Biochemist: The target is the transposase IS116/IS110/IS902 C-terminal domain-containing protein: MNFIAYQYFEGVDLMAIEGVSEGLIMTLIAEIGLEGIRKFPTAKQFTAWLRLAPNNKISGGKVLSHHLPKGSSRLKIAFRNTANAIGNLKEGWLAEFFKRLNYKKGRATAVSALARKLAVIIWNMLVKGQSYQPPSTYLFLDEKRKIAAAKRIQKQITKFGLTDKDIKIITG

The starting minibinder is: MSFLEILDAALADVGFDPAAVREAMRVEEVEEARRKYLAGRSNASPYERALYFRFHAFAVRFSELNRVGDREGIARLVREYLAQ

The two are predicted to dock like this:
Amino acid sequence: MNFIAYQYFEGVDLMAIEGVSEGLIMTLIAEIGLEGIRKFPTAKQFTAWLRLAPNNKISGGKVLSHHLPKGSSRLKIAFRNTANAIGNLKEGWLAEFFKRLNYKKGRATAVSALARKLAVIIWNMLVKGQSYQPPSTYLFLDEKRKIAAAKRIQKQITKFGLTDKDIKIITG
Amino acid sequence: MSFLEILDAALADVGFDPAAVREAMRVEEVEEARRKYLAGRSNASPYERALYFRFHAFAVRFSELNRVGDREGIARLVREYLAQ
Repeated sequence: MNFIAYQYFEGVDLMAIEGVSEGLIMTLIAEIGLEGIRKFPTAKQFTAWLRLAPNNKISGGKVLSHHLPKGSSRLKIAFRNTANAIGNLKEGWLAEFFKRLNYKKGRATAVSALARKLAVIIWNMLVKGQSYQPPSTYLFLDEKRKIAAAKRIQKQITKFGLTDKDIKIITG
Repeated sequence: MSFLEILDAALADVGFDPAAVREAMRVEEVEEARRKYLAGRSNASPYERALYFRFHAFAVRFSELNRVGDREGIARLVREYLAQ
């Protein structure tokens, strides 16, 4: 087995976060690495270094300037691209966060907010040694899927006349 | 060194049989669950996702303990994981 994230991040698997791809991981390694991210004593300082707050607005009607402070633009872009991809997912607690904020504040705000949230999550995972733990409600985001699966299983039980004895053989 | 090679070495150092422990931890099932999950969250069942997430939590904690050489901590962590 070849868990590149485990190898580079001392047991942390960033791809456990839905929507995080090798592209973001490779950009993290290339731009800052594990030792570099550990130099930020707080997640807030890491997100500030990435300039993921919406403080770069311009007045006057010109297309939004992406004049970002040097040294973090490639990684900021990777975080924003990942946030946008998560926002297109059908399910997931981060996708739900994005969709709720998109509805209230618009897509640009939602992308920026989720990118910042991802940076906080990743900083905590890498610096504080935390595995990915979505809220318990999203461990049972499948509650709907579990109910649907149970209904399908019940249909099969009825269709084939399965008994409790038959079911116990399958489950052990 | 891969993560599993690092794990095997630490397990042997603490007095476990690495092959037996990896089998008991169901590492092959974890690998398959991860592969399914990365192809799309819904491709892994809730059970498979839980197995994958539990192993991830173990991997993080193990790596912390291994970095500082806490052999008793590693032994305790392994026993606790297998007791689940």

Structural biologist: Every structure and outcome here is a computed prediction, with no measurement behind it.

Biochemist: What happens with phenylalanine in place of the binder's Leu4 and methionine in place of Ala59?

Structural biologist: Predicted affinity falls sharply. Leu4, in helix 1, rests against target Met1, and Ala59, in helix 4, against target Gly11. The variant has no reliable placement. Crowding is plausible, but either substitution could be responsible.

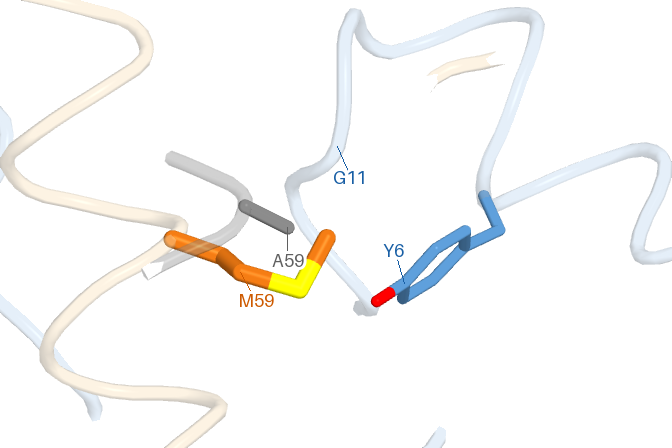
Methionine (orange) in place of Ala59 (gray), with target Tyr6 and Gly11 in blue. Only one of the repeated predictions is pictured each time, with dashes for its possible hydrogen bonds; a bond that most other predictions lack is treated as absent in the text.

Biochemist: And glutamine in place of Tyr52?

Structural biologist: That is expected to be a much weaker binder. This helix 4 tyrosine hydrogen-bonds to target Asp13 and lies against Ala16. Glutamine can donate hydrogen bonds too, but probably lacks the reach and flat surface, and no convincing pose emerges.

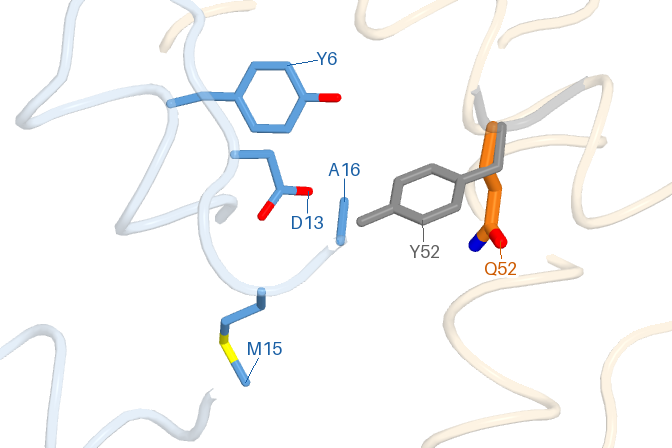
Glutamine in place of Tyr52, overlaid on the earlier pose, with target Asp13 and Ala16.

Biochemist: How about methionine in place of Phe53 and tyrosine in place of Glu64, both in helix 4?

Structural biologist: Predicted affinity rises, making this the incumbent. The binder shifts, and position 53 exchanges target Tyr132 and Pro134 for Ala16. Tyr64 settles against target Lys128 and Gly129, which glutamate only grazes. Binder Val60 also reaches target Met125, although Arg41 loses its salt bridge to target Asp142. Better packing may explain the gain, but neither substitution can be credited alone.

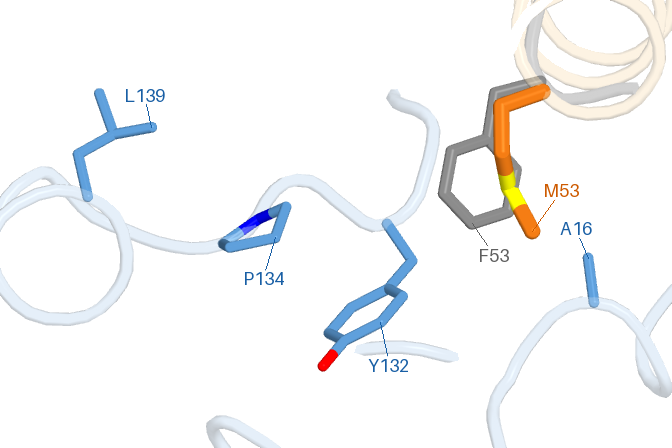
Methionine in place of Phe53, with target Ala16, Tyr132 and Pro134.

Biochemist: On that incumbent, what does glutamate in place of Ala59 do?

Structural biologist: It lowers predicted affinity steeply. Alanine now just brushes target Gly11, whereas glutamate packs against target Tyr6 and hydrogen-bonds to it. Those contacts don't explain the loss, though a negative charge near target Asp13 might.

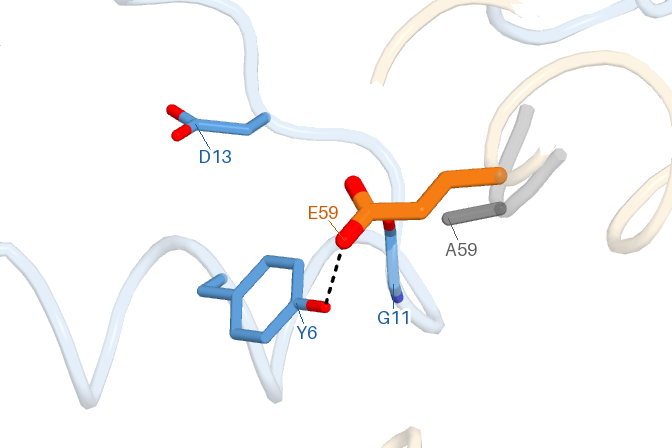
Glutamate in place of Ala59, with target Tyr6, Gly11 and Asp13.

Biochemist: What about alanine in place of Glu31 with glutamate in place of Tyr52?

Structural biologist: A far weaker binder is expected, with no dependable pose. Glu31, in helix 3, touches target Met1 and Phe3, while Tyr52 hydrogen-bonds to target Asp13 and the Ala16 backbone. Trading that donor for an acid beside Asp13 seems the likelier cause, though the substitutions aren't separated.

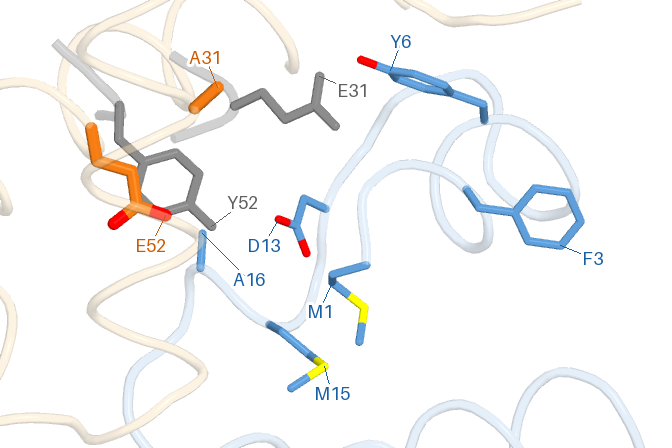
Glutamate in place of Tyr52 and alanine in place of Glu31, with target Met1, Phe3, Asp13 and Ala16.

Biochemist: Arginine in place of Tyr64?

Structural biologist: Predicted affinity drops a long way, and the binder's placement becomes uncertain. The ring covering target Lys128 and Gly129 is gone, and a positive charge beside that lysine may be repelled.

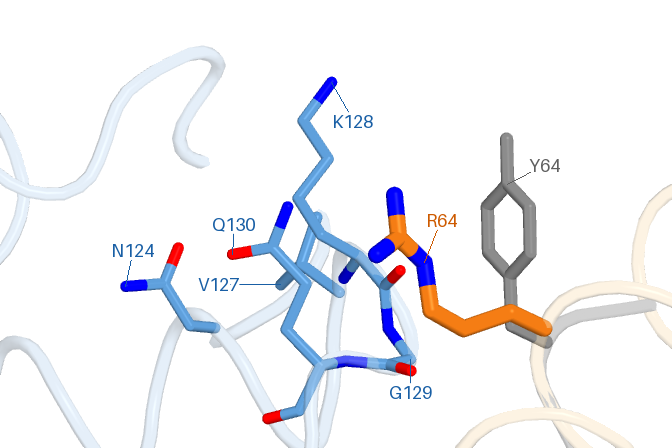
Arginine in place of Tyr64, overlaid on the earlier pose, with target Lys128 and Gly129.

Biochemist: How does phenylalanine in place of Arg34 fare?

Structural biologist: It is expected to be a much weaker binder. From helix 3, Arg34 forms a salt bridge with target Asp13. A nonpolar ring cannot pair with that charge, which may be why no clear pose remains.

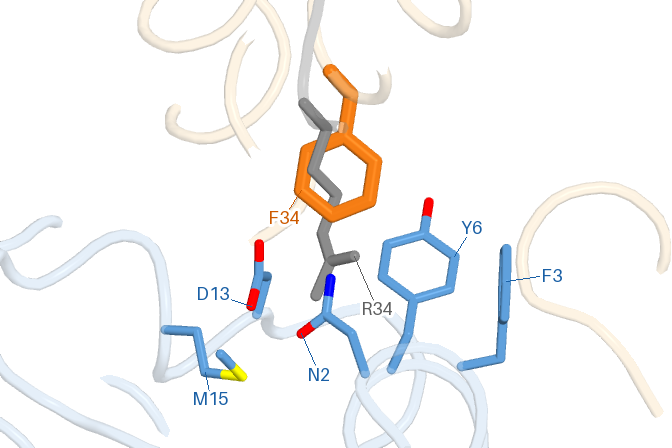
Phenylalanine in place of Arg34, with target Asp13 and Met15.

Biochemist: Take glutamate in place of Tyr52, this time with serine in place of Met53.

Structural biologist: Predicted affinity falls heavily, without a trustworthy pose. Both original side chains pack against target Ala16, and the tyrosine's hydrogen bonds go too. Glutamate at 52 is common to this variant and an earlier loss, so it is suspect, while serine's share is unknown.

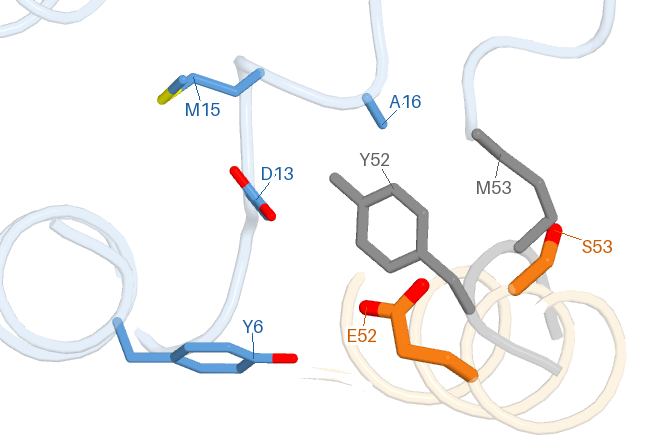
Glutamate in place of Tyr52 and serine in place of Met53, with target Asp13 and Ala16.

Biochemist: And glutamine in place of Met53 with tyrosine in place of Arg61?

Structural biologist: Expect a far weaker binder. The pose moves, and Gln53 leaves target Ala16, only skimming Tyr132, Gln133 and Tyr138. Arg61, in helix 4, hydrogen-bonds to the backbone of target Lys128 and Gly129, whereas tyrosine merely leans on Gly129. Either loss could matter.

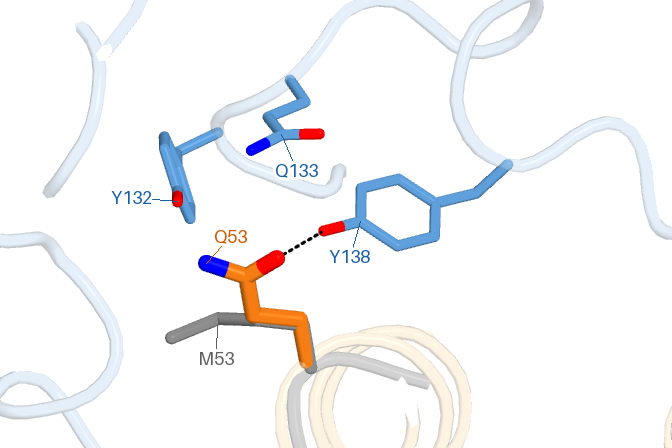
Glutamine in place of Met53, with the old binder overlaid on the new pose and target Tyr132, Gln133 and Tyr138.

Biochemist: What of histidine in place of Glu31?

Structural biologist: Predicted affinity is essentially unchanged, so the incumbent stays. Histidine makes no lasting contact, giving up target Met1 and Phe3, while small gains and losses appear elsewhere. Glu31's packing therefore seems dispensable.

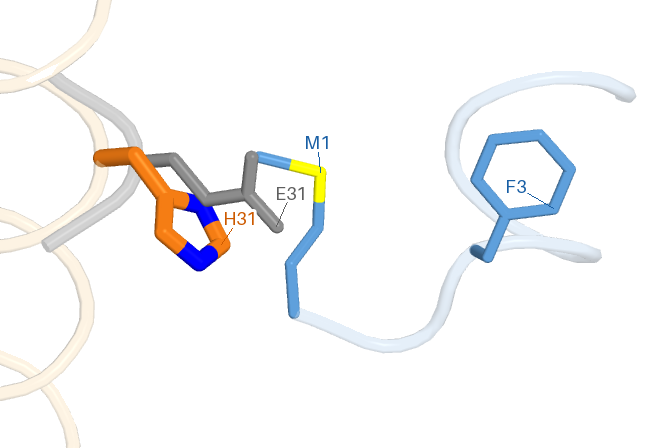
Histidine in place of Glu31, with target Met1 and Phe3.

Biochemist: And histidine in place of Ala59?

Structural biologist: This is expected to be a stronger binder, and it becomes the incumbent. Histidine only grazes target Gly11 and Val12, but binder His56 regains a hydrogen bond to the target's Asp13 backbone. The benefit may be indirect. Evidently a larger side chain can fit, suggesting that glutamate's problem is charge.

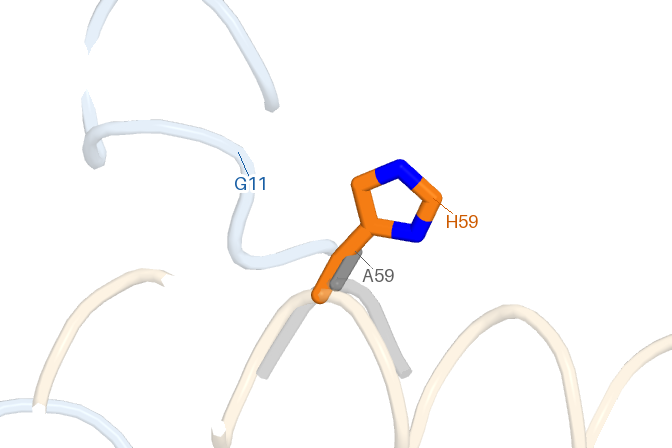
Histidine in place of Ala59, with target Gly11.

Biochemist: With His59 kept, what about tryptophan in place of Arg61?

Structural biologist: Predicted affinity plunges, and no reliable pose is found. Arginine's hydrogen bond to the target's Lys128 backbone is lost. As in the tyrosine variant, a rigid ring appears to be a poor substitute for a long, flexible donor.

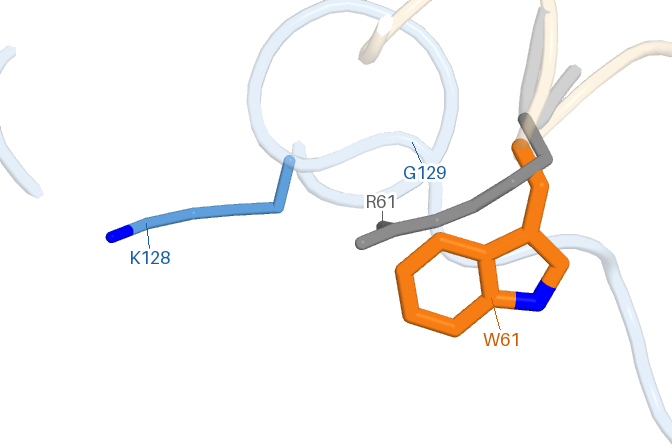
Tryptophan in place of Arg61, overlaid on the earlier pose, with target Lys128 and Gly129.

Biochemist: Histidine in place of Tyr52?

Structural biologist: A much weaker binder is expected. Histidine keeps a hydrogen bond to target Asp13 but loses the packing and backbone bond at Ala16. The binder shifts, and its Phe3 leaves target Glu10 and Gly11. Together with the glutamine and glutamate variants, this suggests the site needs tyrosine's full span.

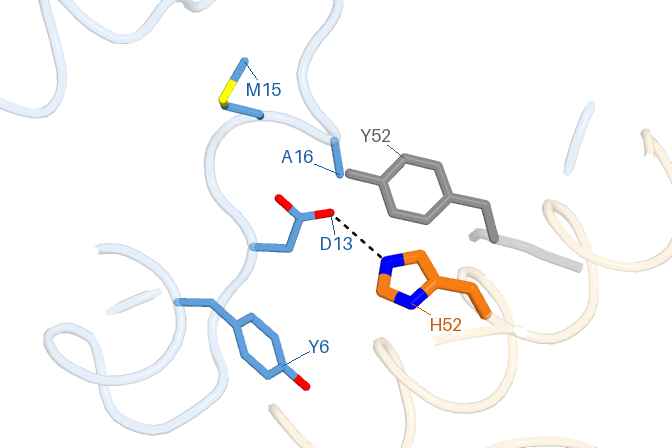
Histidine in place of Tyr52, with target Asp13 and Ala16.

Biochemist: What does isoleucine in place of Arg41 give?

Structural biologist: Predicted affinity rises, and this variant takes over as incumbent. The loop residue trades a salt bridge with target Glu18 for packing against Glu18 and Glu91. Neighboring binder Ser42 gains a hydrogen bond to Glu91, and His56 switches its backbone partner from target Asp13 to Tyr132. A compact side chain may let the loop sit closer.

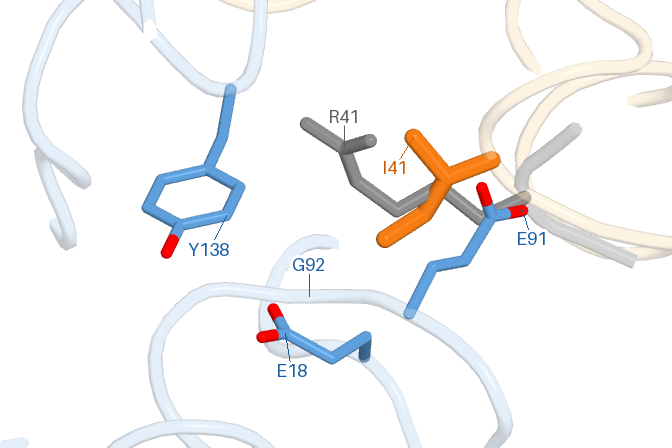
Isoleucine in place of Arg41, with target Glu18 and Glu91.

Biochemist: And on that, tryptophan in place of Arg34 with arginine in place of Gly40?

Structural biologist: Predicted affinity falls drastically, leaving no credible pose. Gly40, in the loop, has no persistent target contact, while Arg34 pairs with target Asp13. Losing that salt bridge would fit the phenylalanine result, though replacing glycine could also strain the loop.

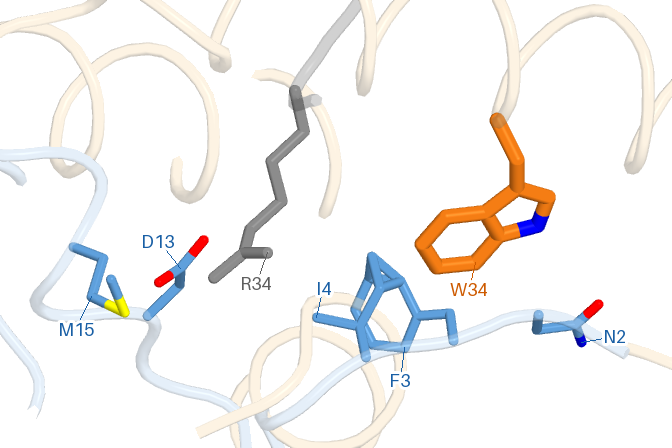
Tryptophan in place of Arg34, overlaid on the earlier pose, with target Asp13 and Met15.

Biochemist: Which design comes out best?

Structural biologist: The one carrying Ile41, Met53, His59 and Tyr64. It is expected to be a much stronger binder than the start, and its interface is modelled with confidence. Its sequence is: MSFLEILDAALADVGFDPAAVREAMRVEEVEEARRKYLAGISNASPYERALYMRFHAFHVRFSYLNRVGDREGIARLVREYLAQ

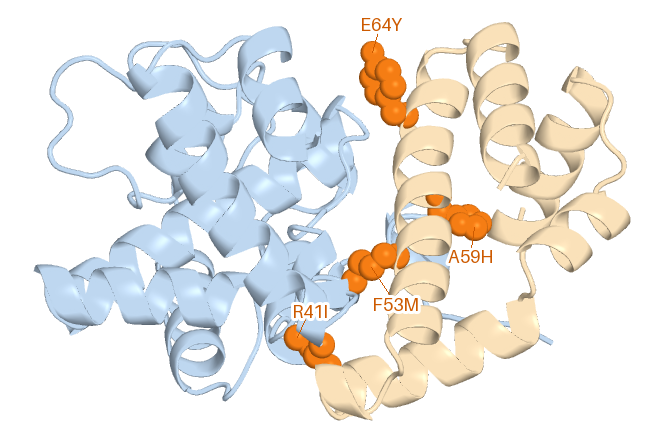
The final complex, with the target pale blue, the binder pale orange and the substituted side chains as orange spheres.

Biochemist: So what does this target want from a binder?

Structural biologist: The predictions favor a positive Arg34 against target Asp13, and Tyr52 spanning target Asp13 and Ala16, with Met53 packing alongside. At target Lys128 and Gly129, they favor a backbone hydrogen bond from Arg61 and aromatic cover from Tyr64. Compact, nonpolar Ile41 suits the loop by target Glu18 and Glu91, and histidine suits position 59, where it ends up against target Tyr6. Binder Phe3, His56 and Val60 add packing, though alternatives there are untested, and position 31 looks more forgiving.

They disfavor aromatic rings at 34 or 61, shorter or acidic side chains at 52, an acid at 59 and a positive charge at 64.